Antibody recognition of a charged sheet on a bacterial thioesterase domain-containing protein

An exposed sheet rich in charged side chains is difficult to recognize, because a binder must compensate for the water it strips from every group it covers. The site on this bacterial thioesterase domain-containing protein posed that problem, with glutamates, lysines and arginines interspersed among nonpolar residues across its strands and neighboring loops.

The target sequence was: MTIKEFFKNDRYAALSGVELLEAAPGAAKARMEVRDMHLNAGNVVQGGAIFTLADLTFGAAVNAYGNWAVSVETSIRYFQGVSTGTLFAEARAVHVHRKLATFEVTVTNEKEELIALFTATAYRKKNVLPFA

The starting binder was an antibody Fv: VH: EVQLQESGPSLVKPSQTLSLTCSVTGDSVTRKSWSWIRKFPGNKLEYMGYIRPSGGTVYHPSLKSRISITRDTSKNQYYLQLNSVTTEDTATYYCASGGMAVWGAGTTVTVSS VL: DIVLTQSPATLSVTPGDSVSLSCRASQSNSDGFHWYQQKSHESPRLLIKYISERQSGIPSRFSGSGSGTDFTLSINSVETEDFGMYFCQQRSFDRTTFGGGTKLEIK

Folding the sequences together gives this model.
């Protein structure tokens, strides 16, 4: 089972249309096509949808080390709204220690403009993942 | 409309440092990822690395010990520095947006004594 | 590193012909697979992103397909402006690589 196949089983991310493009230890890319279901009452993408994209991308990058990891803290800052097109996320490790790992995820639109910046710290468990 | 233009020396001596500038117009250097790519004689393209909106950098492993990508927000420019060059670093150097949808015109650099 | 092998190295055609350019990856990868055109004395131009999605402004005669390790760029009814070099690319962060290129030239 590949890491990409494993993460297709994230039911909430799958419902939101998040597609993992690539994952490696400390790095991942994903995208999400904006659909009507993502829009808030003002017809812009809800912050929670953007968060879901960033969170799956972070999860792929941190779990690609082969051990199960769980989020301890996340933070997201939104820079501009979006209503159409495709959003792209790229996760990169900032600091990886035996028990804790800190990541940054950038979310961009099709013009590569910064939509959101996400950071997270994960706790790395000893449990081994099936794709490891 | 985003436009990119490379500038720097066309000739560098072996063992010296190659320094190139990419001037960005039509967007902020801090709002995108920005890349450096080079094309060797014989049409071989090599992705060198990129700088993220946060300022974090990602480099090709073969260059990691000698490459640096930086930026200057006040000038809206980003830079390539490649240390300890050899004749094998002779190439046309391109700056590009992170998704490589927009490229500069390229600048040819020859490494020769 | 994922090695991309493009074939043929050179393809000689008459305008109006339809052609296919091949790119084979040394191992299966994600959907991060792209095609570029480079004409003489010009910078590369992104044609196709994510296997089959045309970049904005690219004529509909260009299309991409493939999966696994085998990818194809198709040009339906080649025009005189299409002659030049074509490169495939796979993106994998610090290990992004390009193919060696296919030269499309007039017969």
């Amino acid at each position: 089972m590949t890491i990409k196949e494993f993460f297709k089983n994230d039911r909430y991310a799958a419902l939101s249309g998040v597609e993992l493009l690539e994952a490696a230890p400390g790095a991942a890319k994903a995208r999400m096509e904006v659909r009507d279901m993502h829009l808030n009452a003002g017809n812009v993408v809800q912050g929670g949808a953007i968060f879901t994209l960033a969170d799956l991308t972070f999860g792929a990058a941190v779990n690609a080390y082969g051990n199960w990891a769980v989020s301890v803290e996340t933070s997201i800052r939104y820079f501009q709204g979006v209503s159409t097109g495709t959003l792209f996320a790229e996760a990169r490790a900032v600091h990886v220690h035996r028990k804790l790992a800190t990541f940054e995820v950038t979310v961009t639109n099709e013009k590569e403009e910064l939509i959101a910046l996400f950071t997270a710290t994960a706790y790395r468990k000893k449990n081994v993942l099936p794709f490891a | 409309e985003v436009q990119l233009q490379e500038s720097g020396p066309s000739l560098v001596k072996p063992s010296q440092t190659l320094s190139l500038t990419c001037s960005v117009t039509g967007d902020s250097v801090t709002r995108k990822s920005w890349s450096w790519i080079r094309k060797f004689p014989g049409n071989k393209l090599e992705y060198m690395g990129y700088i993220r909106p946060s300022g974090g950098t990602v480099y090709h492993p073969s260059l990691k010990s000698r490459i640096s990508i930086t930026r200057d927000t006040s000038k809206n420019q980003y830079y390539l520095q490649l240390n300890s060059v050899t004749t094998e670093d002779t190439a046309t150097y391109y700056c590009a947006s992170g998704g490589m949808a927009v490229w500069g015109a390229g600048t040819t650099v020859t490494v020769s004594s | 590193d994922i090695v991309l092998t493009q074939s043929p190295a050179t393809l000689s055609v008459t305008p109006g012909d339809s052609v296919s350019l091949s790119c084979r990856a040394s191992q299966s990868n994600s959907d991060g697979f792209h095609w570029y055109q480079q004409k003489s004395h010009e910078s590369p131009r992104l044609l196709i992103k994510y296997i089959s999605e045309r970049q904005s402004g690219i004529p509909s005669r260009f299309s991409g397909s493939g999966s696994g390790t085998d990818f194809t760029l198709s040009i339906n009814s080649v025009e005189t402006e299409d002659f030049g070099m074509y490169f495939c690319q796979q993106r994998s962060f610090d290990r992004t690589t390009f193919g060696g290129g296919t030269k499309l030239e007039i017969k």

Binder residues carry the prefix VH or VL, and numbering is sequential along each chain, without an antibody scheme. Each variant was compared with the parent, the best design up to that point. All structures, gains, losses and neutral effects described here were estimated by computation, and none was measured.

VH R31Y changed a CDR-H1 arginine whose backbone hydrogen-bonded to that of target L114. The mutation was predicted to be tolerated, and the parent was kept. Tyrosine preserved the bond, as expected of a main-chain interaction, and lay against L114 without evident benefit.

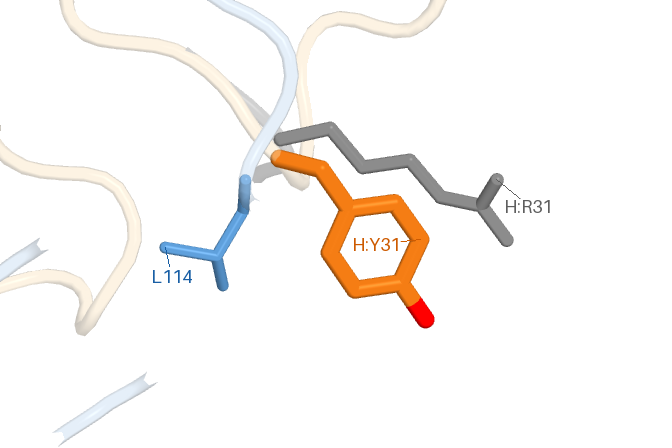
VH R31Y beside target L114, with the old side chain gray, the new one orange and the target blue. Throughout, dashed lines are the polar contacts of just the one model drawn; a bond that most other predictions lack is treated as absent in the text.

VL F93L replaced a CDR-L3 phenylalanine that rested on target E22, A27, A28 and K29. This variant was predicted to bind better and became the parent. Leucine kept those contacts, reached target A23 and made backbone hydrogen bonds with target E22 and R92, although VL E53 lost its salt bridge to target R31. The smaller, branched side chain probably fitted this alanine-rich patch more closely.

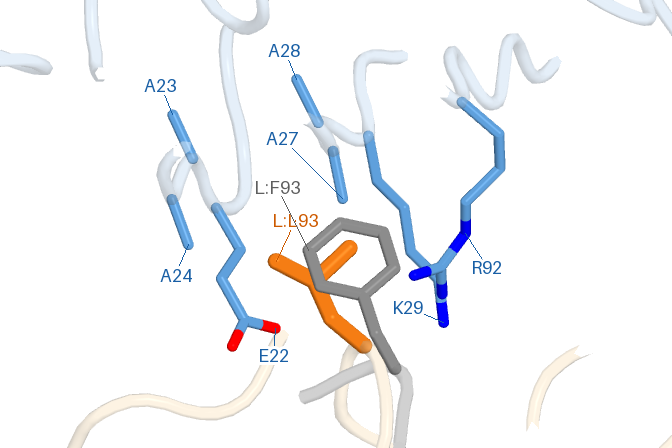
VL F93L among target E22, A23, A27, A28, K29 and R92.

VL L93Q put a polar amide in place of that leucine on the patch between target E22 and K29. A large loss was predicted. Glutamine only grazed target A24 and P25, and the backbone hydrogen bonds disappeared. An amide is costly to dehydrate, and the alanines presumably offered little in return.

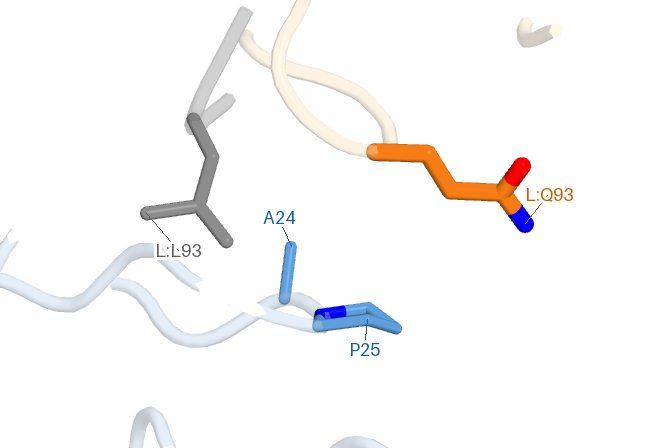
VL L93Q near target A24 and P25, with the parent superimposed on the new pose.

VH G99D added a carboxylate to a CDR-H3 glycine whose backbone hydrogen-bonded to target E112. It was predicted to destabilize the complex severely. The bond survived, but aspartate pressed against E112, suggesting repulsion between the acids. VH R52 also lost its salt bridge to target E90.

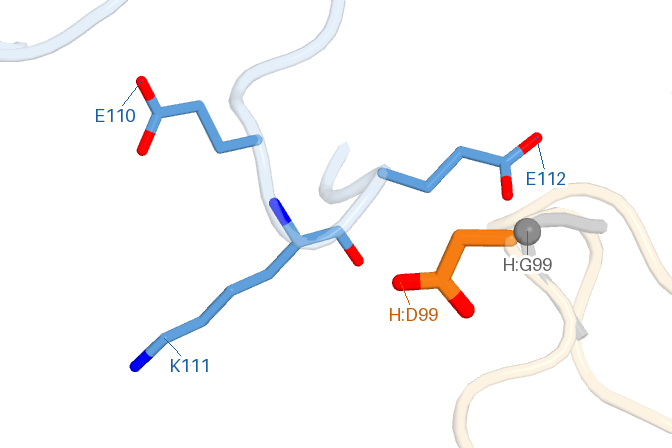
VH G99D beside target E110, K111 and E112.

VH Y50L and VL L93N were introduced together. The CDR-H2 tyrosine had hydrogen-bonded to target E90 and R92, while the leucine had covered the alanine patch. The pair was predicted to be highly damaging. The complex could not be modelled reliably, so the new contacts were unknown. Losing either the hydroxyl or the nonpolar packing could have contributed.

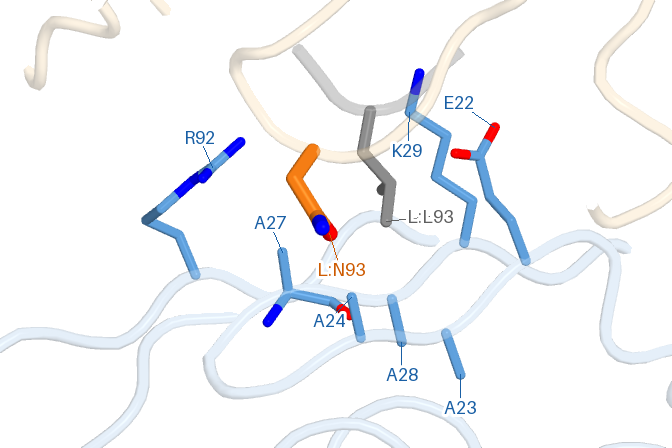
VL L93N, one of the paired mutations, with target E22, A23, A27, A28, K29 and R92.

VH G99W placed an indole on the glycine that held target E112 through its backbone. A gain was predicted, and the mutation joined VL F93L in the parent. Tryptophan retained the hydrogen bond and spread over target F88, T108, E110 and E112. The position evidently had room for a broad, neutral side chain, which suggested that charge had been the difficulty with aspartate.

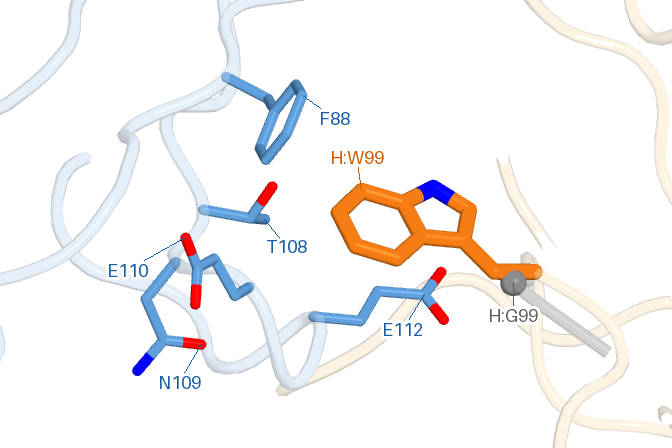
VH G99W with target F88, T108, E110 and E112.

VH K32R was combined with VH M100L. The lysine had leaned on target E112, whereas the methionine had no persistent contact with the target. Predicted binding was essentially unchanged, and neither mutation was kept. Arginine added a hydrogen bond to the backbone of target K111, while leucine remained unengaged.

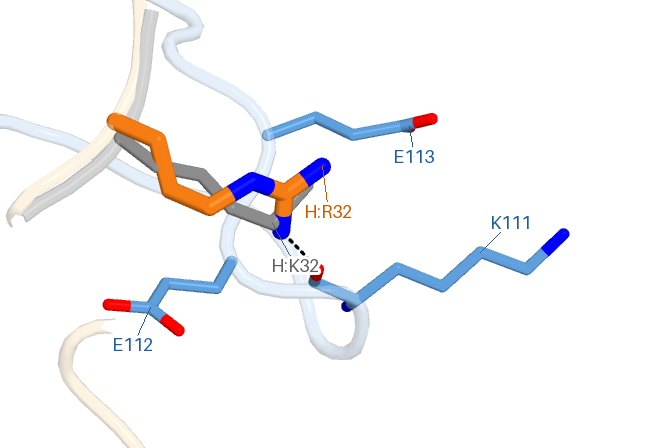
VH K32R, made alongside VH M100L, near target K111, E112 and E113.

VL R91Y exchanged a CDR-L3 arginine that only brushed target K29. The variant was predicted to bind much worse. Tyrosine settled against K29 and VL S92 gained a hydrogen bond to target E22, but VL L93 lost its backbone bond to that glutamate. The ring may have shifted the loop out of a favorable position.

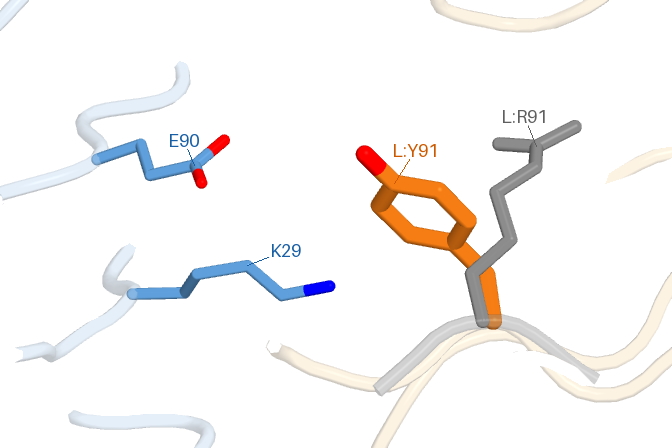
VL R91Y near target K29 and E90.

VH K32R was then made alone, at the lysine lying against target E112. Its predicted effect was neutral, leaving the parent unchanged. The hydrogen bond to the target K111 backbone appeared again, perhaps merely replacing an equivalent bond to water.

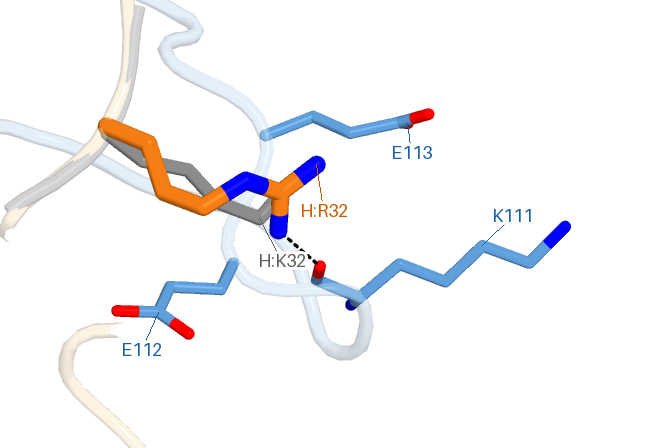
VH K32R alone, beside target K111, E112 and E113.

VH S33M lengthened a CDR-H1 serine that scarcely reached target E112. The mutation was predicted to be damaging. Methionine made contact with target E90 and T106, and may have shielded the E90 carboxylate from water without supplying a polar partner.

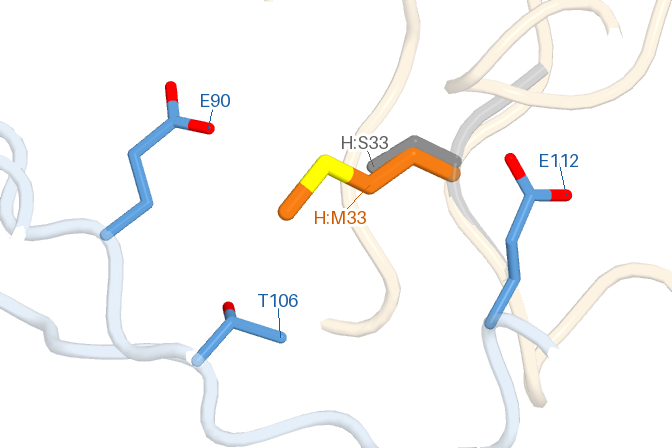
VH S33M with target E90, T106 and E112.

VH K32R was next paired with VH V58I, changing residues that rested on target E112 and R92, respectively. The combination was predicted to be tolerated but brought no advantage and was not retained. Arginine again reached the target K111 backbone, and isoleucine met R92 much as valine had, its extra carbon finding no new partner.

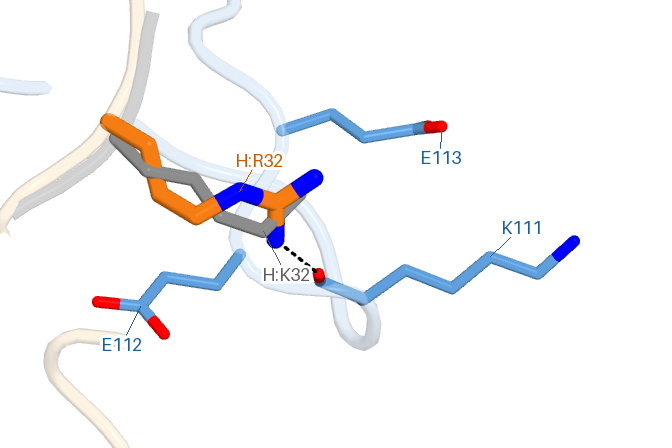
VH K32R, made alongside VH V58I, near target K111, E112 and E113.

VH G98R introduced a long cation at a CDR-H3 glycine in marginal contact with target E112. Neither gain nor loss was predicted, so the parent stood. Arginine formed a salt bridge with target E90 and a backbone hydrogen bond with E112. Those benefits were plausibly offset by its approach to the positive target R92 and by VH W99 losing contact with target T108 and E110.

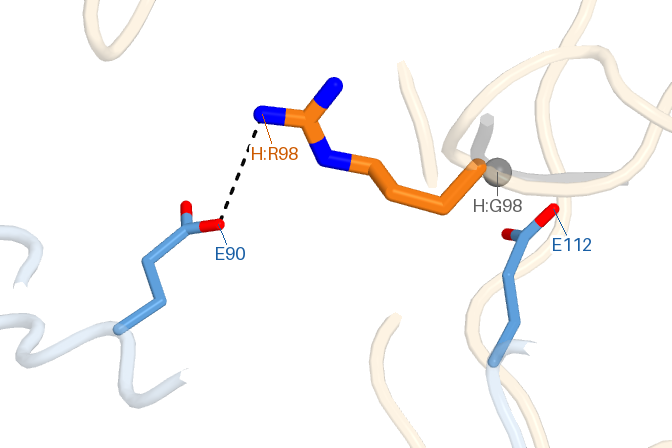
VH G98R with target E90 and E112.

VH S33M and VL R91E together replaced residues that lightly touched target E112 and K29, respectively. The result was a predicted loss. Methionine again lay on target E90 and T106. Glutamate formed a salt bridge with K29, but VL D31 lost its own bridge to that lysine, so one ion pair apparently just replaced another while the methionine's likely penalty remained.

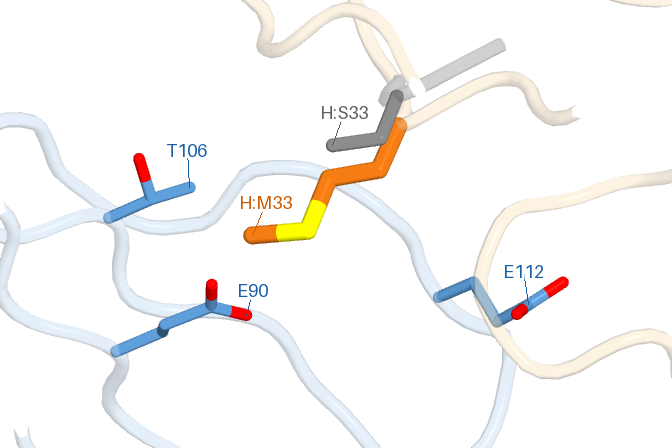
VH S33M, made alongside VL R91E, near target E90, T106 and E112.

VH S33M and VH G98R together replaced the serine and glycine at the fringe of target E112. The pair was predicted to stabilize the complex and was carried forward, although neither mutation had helped alone. Methionine now rested on target T106 without covering target E90, and the new arginine took over the salt bridge to E90 from VH R52. VH S97 and the backbones of VH R98 and VH A101 hydrogen-bonded to E112. Arginine probably satisfied the E90 carboxylate, letting methionine contribute packing without its earlier cost.

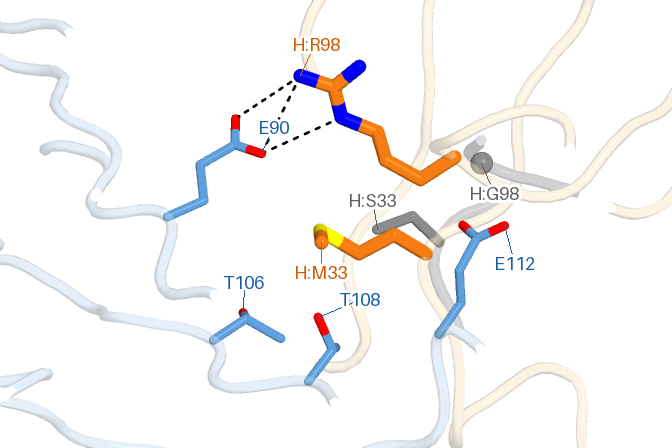
VH S33M and VH G98R with target E90, T106, T108 and E112.

VL L93D substituted an acid for the leucine that covered the alanine patch and bonded through its backbone to target E22 and R92. It was predicted to be strongly damaging and was discarded. Aspartate kept only the contact with target A27. Like glutamine, it seemed ill suited to a nonpolar surface, and nearby E22 may also have repelled it.

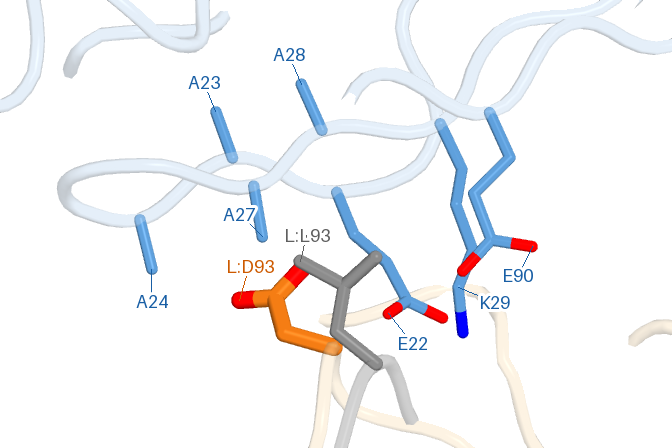
VL L93D among target E22, A23, A27, A28 and K29.

The best design overall carried VH S33M, VH G98R, VH G99W and VL F93L. It had a confidently modelled interface and was predicted to bind far better than the starting Fv.

Its sequence was: VH: EVQLQESGPSLVKPSQTLSLTCSVTGDSVTRKMWSWIRKFPGNKLEYMGYIRPSGGTVYHPSLKSRISITRDTSKNQYYLQLNSVTTEDTATYYCASRWMAVWGAGTTVTVSS VL: DIVLTQSPATLSVTPGDSVSLSCRASQSNSDGFHWYQQKSHESPRLLIKYISERQSGIPSRFSGSGSGTDFTLSINSVETEDFGMYFCQQRSLDRTTFGGGTKLEIK

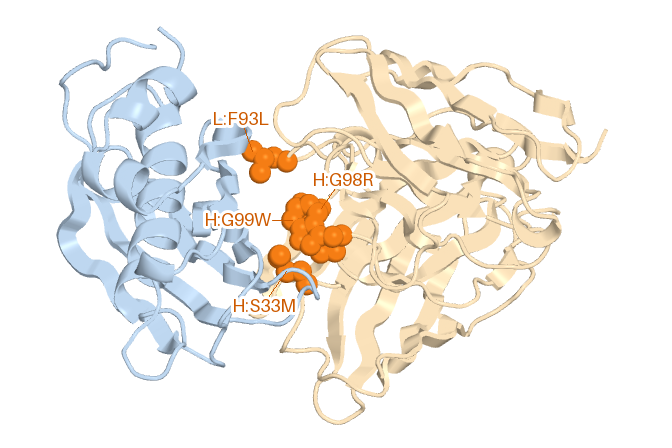
The whole final complex, with the target pale blue, the binder pale orange and the mutated side chains as orange spheres.

The predictions favored a compact nonpolar side chain at VL 93, where leucine covered target A23, A27 and A28 while its backbone bonded to target E22 and R92. They favored a large neutral ring at VH 99, within a CDR-H3 that held target E112 largely through main-chain hydrogen bonds. Methionine at VH 33, against target T106, was advantageous only with arginine at VH 98 to pair with target E90. Around these, the model retained polar contacts from VH Y50 to target E90 and R92, VH R52 and VH S54 to target E104, VL D31 to target K29, and VL D94 to target R92, with VH P53 against target L114 and L117.

The predictions argued against polar or acidic residues at VL 93, an acid at VH 99 and tyrosine at VL 91, and were indifferent to the substitutions tried at VH 31, 32, 58 and 100. Overall, they favored added packing where it left the target's charges with partners and the binder's backbone hydrogen bonds intact.